Interviewer: The target is a Cupin type-2 domain-containing protein.

Target sequence: MQASIKKLNLEDEFYTPEQCFIIEQSNSGDDPDVSIARARVEPGVTTRWHRLVGTVERYVIIQGLGRVEVGSLLPQEVAPGDIVLIPPECRQRIANIGSEDLIFLAICTPRFSDAVYFDIEDHSKGLA

Starting minibinder: GLSPQERQQAEQTAQQLLQSFRALKAALEAGERDVAKLERLIKALKEANGLYKGLSDEAWLLVEERVKAAGFSFYSYMRAVREARERINRLQQ

Computed backbone of the complex, before any changes:
């Protein structure tokens, strides 16, 4: 990859099946080891349960108050500056329990691919 | 399940998503260099994507079924918008 600056553009935000808004801030084939996305969850919303196969995901909380559920851990509150480490295949979801938008970075290693993403809320095909 | 109104809304949402996605994809494949046109196409796709918000879970699943049956995934839209934005940035330098 070559040195570059990737500017945040809020017009690129998309609403996702996970029930959050996503911007892929960096995710390209010439940077295969990592991707960075900005996630925004509206007050009172909980994202759907999902897992990533073969991919570690990390949340870095930058705004708001969340309640995260990862694997078998008890639900825990997270606030700006907190980090959530999510091993491969580990189920995950996060709820916005505050009154403002919950904003966090989702950092995946290796870079995120939709081929590894599985929604496991109520319609999963039994990925075990 | 879905009421007739919810089904119609879901079908219209899927139709608008596919139409706007295909228009943006075609412009990218044609090497479109008109920044204003690319911006309008991105805006149209973003507006179509916004129609998901407020759908019931069942209506949402119907939209996803239609989109998937057309050979696309949700992430296809994000990649198309990213590609278009990269082109706009290069054209404005």
């Amino acid at each position: 990859m070559q040195a570059s600056i990737k500017k945040l553009n809020l017009e690129d935000e998309f609403y996702t099946p996970e029930q959050c808004f996503i911007i892929e801030q960096s995710n390209s084939g010439d940077d295969p080891d990592v991707s960075i996305a900005r996630a925004r969850v509206e007050p009172g919303v909980t994202t759907r349960w999902h897992r990533l196969v073969g991919t570690v995901e990390r949340y870095v909380i930058i705004q708001g108050l969340g309640r995260v559920e990862v694997g078998s851990l008890l639900p825990q509150e997270v606030a700006p500056g907190d980090i959530v480490l999510i091993p491969p295949e580990c189920r995950q979801r996060i709820a916005n329990i505050g009154s403002e938008d919950l904003i966090f970075l989702a950092i995946c290693t290796p870079r995120f691919s939709d081929a590894v993403y599985f929604d496991i809320e109520d319609h999963s095909k039994g990925l075990a | 399940g879905l009421s007739p109104q919810e089904r119609q809304q879901a079908e219209q949402t899927a139709q608008q998503l596919l139409q706007s996605f295909r228009a943006l994809k075609a412009a990218l494949e044609a090497g479109e260099r008109d920044v204003a046109k690319l911006e309008r196409l991105i805006k149209a796709l973003k507006e179509a994507n916004g129609l998901y918000k407020g759908l019931s879970d069942e209506a949402w699943l119907l939209v996803e079924e239609r989109v998937k049956a057309a050979g696309f995934s949700f992430y296809s839209y994000m990649r198309a918008v990213r590609e278009a934005r990269e082109r706009i940035n290069r054209l404005q330098q």

None of these binders has been made or tested, so every structure and binding effect is a prediction.

What does K53A+S73H do to the binder?

Designer: It scores below the start. Binder K53 lies against target Y15 and F21 and forms a salt bridge with target E42, while loop residue S73 hydrogen-bonds to target D114. The variant cannot be placed reliably, and either substitution could be responsible.

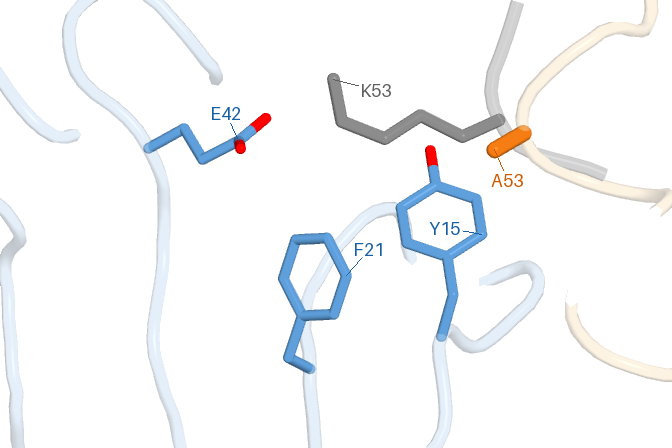
K53A beside target Y15, F21 and E42, with the old side chain gray, the new one orange and target residues blue. In every panel, a dashed line is a polar contact in that particular model; the text follows the consensus of the predictions, so the two can differ.

Interviewer: And L45M+M78F?

Designer: It scores about level with the start. In helix 2, M45 only grazes target F14, where leucine made contact. In helix 4, F78 keeps target F14 and I22 and trades E24 for T16, suggesting room for another hydrophobic shape. The start remains the current lead.

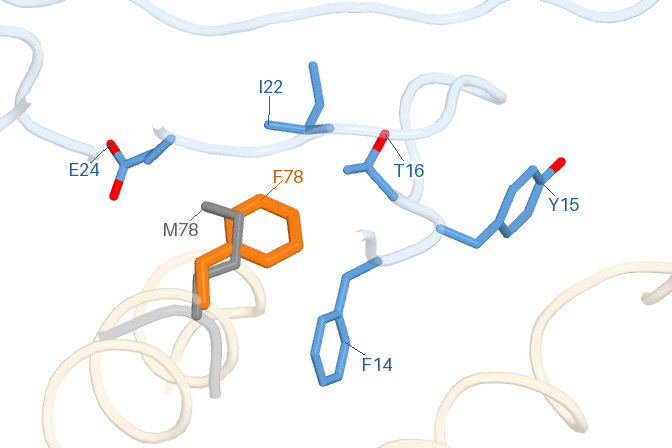
M78F with target F14, T16, I22 and E24.

Interviewer: What about M78R+R85V?

Designer: The modelled interaction gets much weaker. A charge replaces the methionine beside hydrophobic target F14 and I22, and valine cannot keep R85's salt bridge to target D12. Both are plausible costs, though the variant's placement is uncertain.

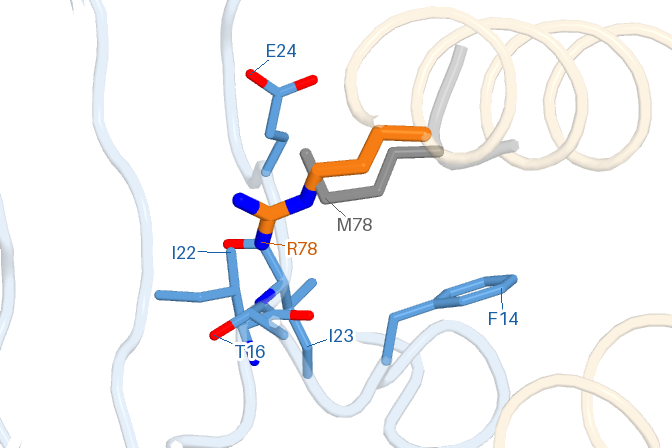
M78R laid onto the earlier design's pose, near target F14, I22 and E24.

Interviewer: How does Y75G fare?

Designer: It is inferior by the score. In helix 4, Y75 rests against target F112 and D114. Glycine removes the ring and may loosen the helix, but no dependable structure confirms this.

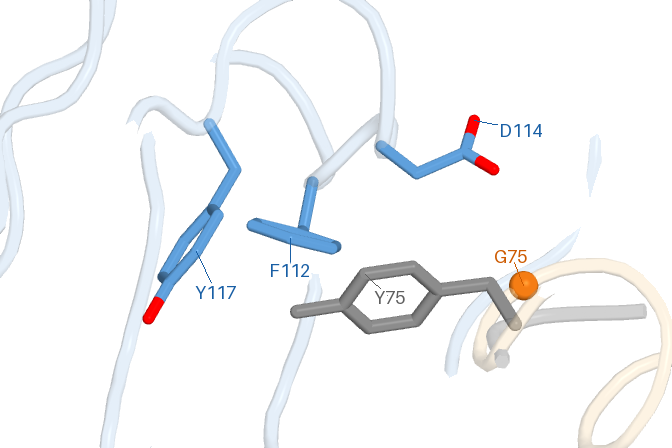
Y75G laid onto the earlier design's pose, near target F112, D114 and Y117.

Interviewer: The next step is L61S+R85Y.

Designer: That is predicted to weaken binding. L61, in helix 3, has no steady target contact, whereas R85 pairs with target D12. Losing that charge is a reasonable suspect, but the substitutions come together and the new geometry is unresolved.

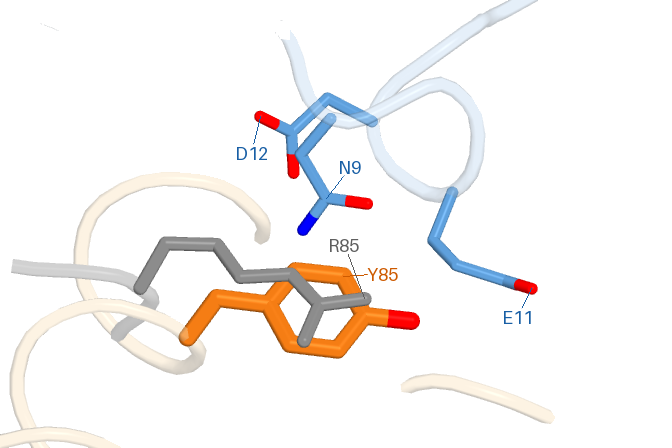
R85Y with target N9, E11 and D12.

Interviewer: What happens with N49Q+K53R?

Designer: It scores below the current lead. In helix 2, N49 touches target F14 and hydrogen-bonds to the backbone of target Y15. Both replacements keep similar chemistry on longer side chains, so reach may matter, although no clear binding arrangement emerges.

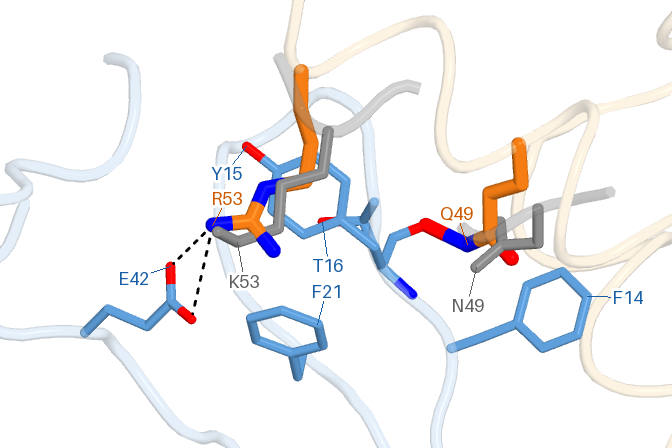
N49Q and K53R with target F14, Y15, F21 and E42.

Interviewer: And A48N+K53R?

Designer: It too is inferior by the score, and its placement is uncertain. Binder A48 has no steady contact, so suspicion falls on the shared K53R. Arginine may fit target Y15, F21 and E42 less well than lysine, though neither step isolates it.

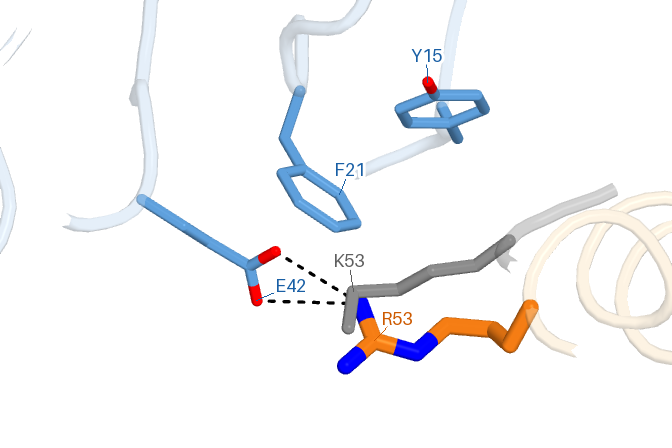
K53R with target Y15, F21 and E42.

Interviewer: What does F74R+R85H give?

Designer: A far weaker modelled interaction. In helix 4, F74 lies along target Y15, T16 and P17. Arginine puts a charge in that ring's place, and mostly neutral histidine probably pairs poorly with target D12. Without a trustworthy complex, both are inferences.

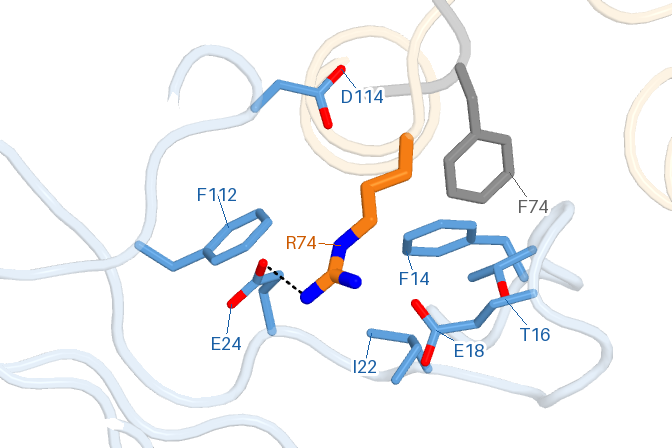
F74R with target F14, T16, I22 and F112.

Interviewer: How about E64G+F74L?

Designer: The score is essentially unchanged, and the current lead stays. Glycine in helix 3 gives up E64's contact with target P17. L74 loses target Y15 but keeps T16 and P17, so a smaller hydrophobic residue seems tolerable. Binder R79 also switches its salt bridge from target D114 to E24.

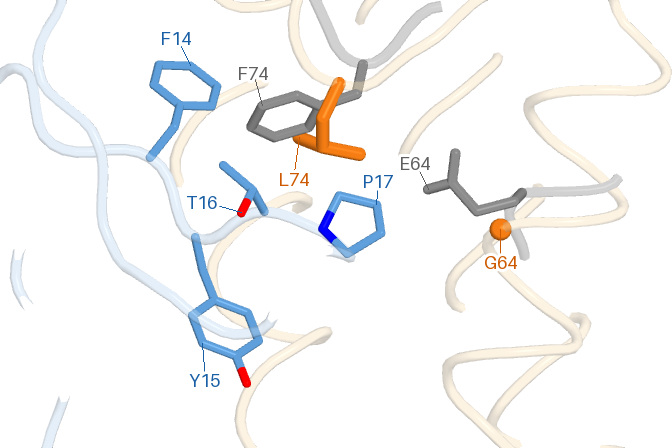
E64G and F74L with target Y15, T16 and P17.

Interviewer: What about M78R alone?

Designer: It scores far below the current lead, so it needs no help from R85V to do harm. Its placement is unreliable, but burying a charge against target F14 and I22 is the likely penalty, even with acidic target E24 nearby.

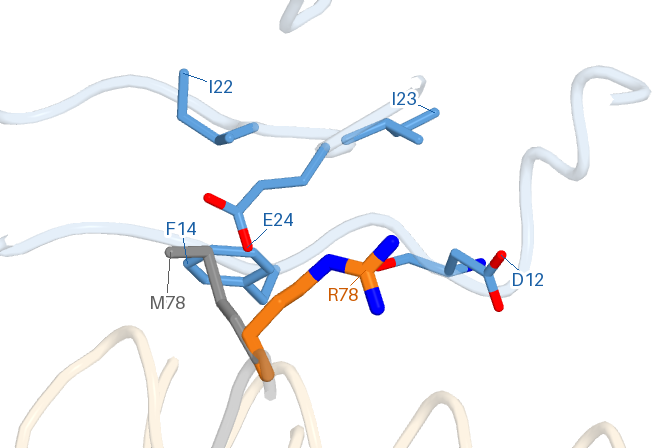
M78R with target F14, I22 and E24.

Interviewer: And W60N?

Designer: It is far superior by the score and becomes the current lead. In helix 3, W60 touches target P17, while asparagine makes no steady contact. Elsewhere, binder R79 and R85 gain salt bridges to target E24 and E11, respectively, while K46 and F74 lose packing against target E11 and T16. Perhaps the bulky ring hinders seating, but the contacts do not fully explain so large a gain.

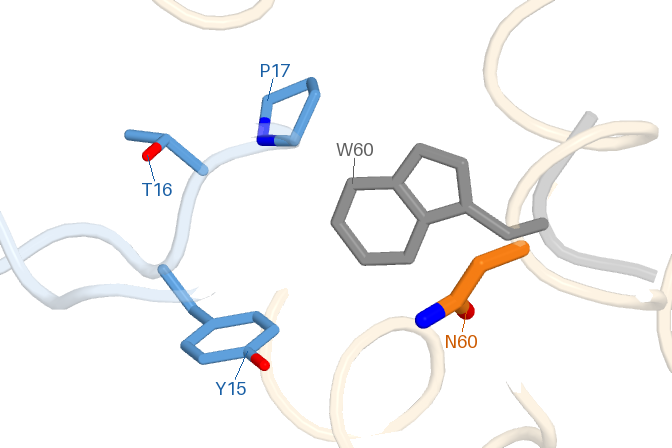
W60N with target Y15, T16 and P17.

Interviewer: With N60 in place, what does Y77M+M78A do?

Designer: It is predicted to strengthen binding, and both substitutions carry forward. M77 keeps the tyrosine's contact with target F14, while A78 keeps target F14 and I22 but releases E24. Binder F74 now reaches target F14 too. Smaller side chains may let helix 4 settle better, though neither earns the credit alone.

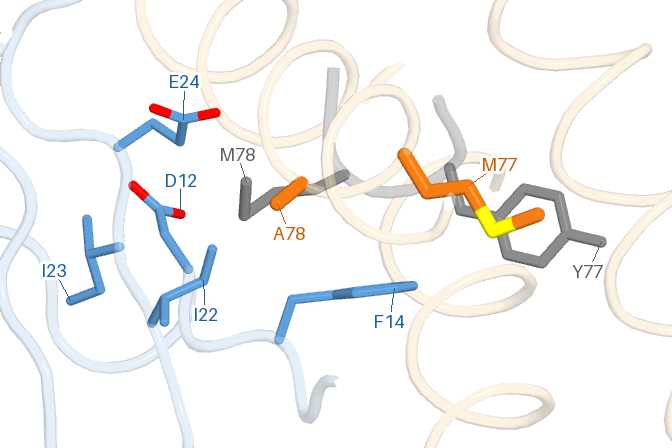
Y77M and M78A with target F14, I22 and E24.

Interviewer: The next step is Y52T.

Designer: The modelled interaction gets far weaker. In helix 2, Y52 sits against target Y15, which threonine scarcely reaches. Binder K46 also loses contacts with target E11 and E13, and R82 its salt bridge with target D12. The aromatic ring appears to steady the wider interface.

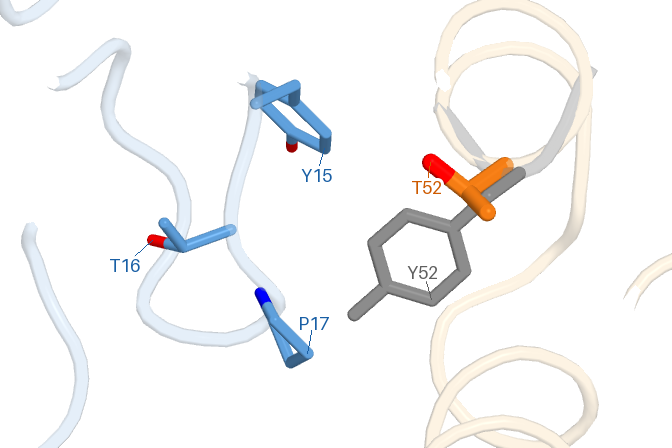
Y52T with target Y15, T16 and P17.

Interviewer: How does D57E+L61R compare?

Designer: It scores about the same and is not kept. Binder position 57 only brushes the target either way. R61 adds salt bridges to target D119 and D122 but presses against the positive target R48, which leucine hardly reached. Attraction and repulsion may cancel.

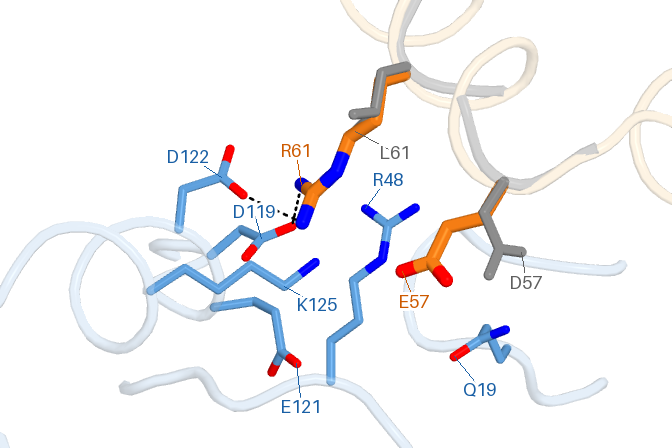
D57E and L61R with target R48, D119, D122 and K125.

Interviewer: What about A78M+L91R?

Designer: It is inferior by the score. Methionine regains target E24, while binder Y75 loses target Y117 and R79 loses target N27. Binder position 91 has no steady contact before or after, which points toward a preference for alanine at 78 without proving it.

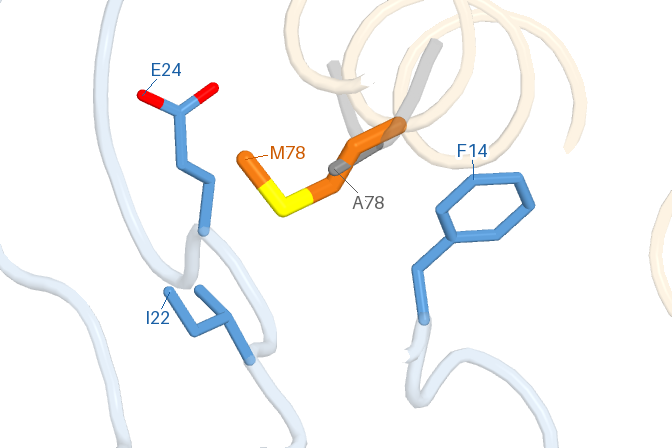
A78M with target F14, I22 and E24.

Interviewer: And N49V+R85I?

Designer: That is predicted to weaken binding. V49 still touches target F14 and Y15 but loses the hydrogen bond to the latter's backbone. I85 meets target E11 instead of forming a salt bridge with D12. Nonpolar contact seems a poor exchange for one or both polar links.

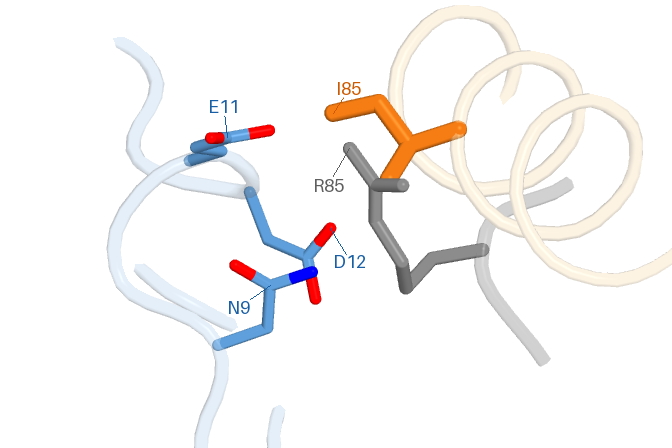
R85I with target N9, E11 and D12.

Interviewer: What happens with N49Y+R82D?

Designer: It scores far below the current lead. Y49 keeps the backbone hydrogen bond, but binder Y52 and K53 lose their packing against target Y15. In helix 4, R82's salt bridge to target D12 disappears, along with its hydrogen bonds to the target backbone at K7, E24 and Q25. D82 instead pairs with target K6 and bonds to the backbone of target N27. Crowding, charge reversal or both could be responsible.

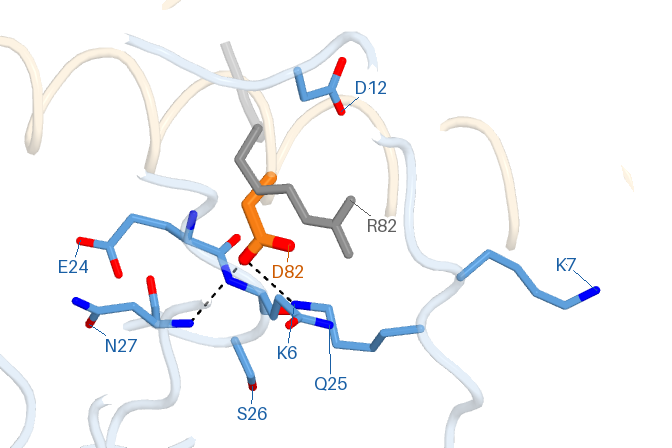
R82D with target K6, K7, D12, E24, Q25 and N27.

Interviewer: Which design ranks highest overall?

Designer: The one carrying W60N+Y77M+M78A, which scores far above the start and has a confidently predicted interface.

Its sequence: GLSPQERQQAEQTAQQLLQSFRALKAALEAGERDVAKLERLIKALKEANGLYKGLSDEANLLVEERVKAAGFSFYSMARAVREARERINRLQQ

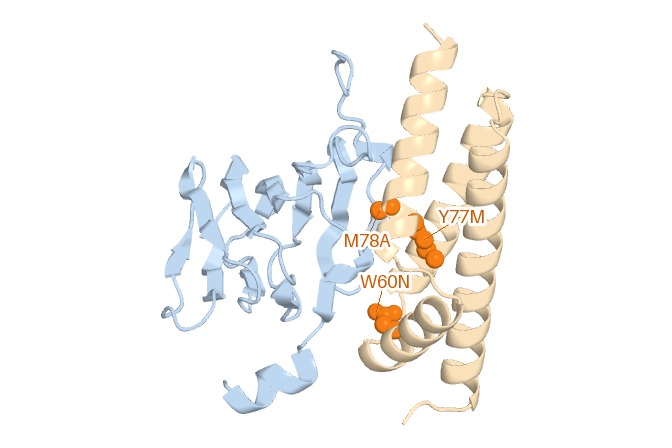
The final complex, with the target pale blue, the binder pale orange and side chains that differ from the start as orange spheres.

Interviewer: What does this target want from a binder?

Designer: The predictions favor hydrophobic cover for target F14, supplied by binder L45, F74, M77, A78 and V81, with a small residue at 78 also facing target I22. They favor aromatic rings at binder 52, against target Y15, and at 75, against target F112 and Y117.

Around that core, they favor binder N49 bonding to the target backbone, K53 pairing with target E42, and R79, R82 and R85 facing the acidic target D12, E24 and D114. That evidence comes from contacts and paired substitutions, so the individual roles are less certain.

At binder position 60, asparagine is strongly preferred to tryptophan. Above all, the predictions argue against arginine at 78 and against removing the rings at 52 and 75.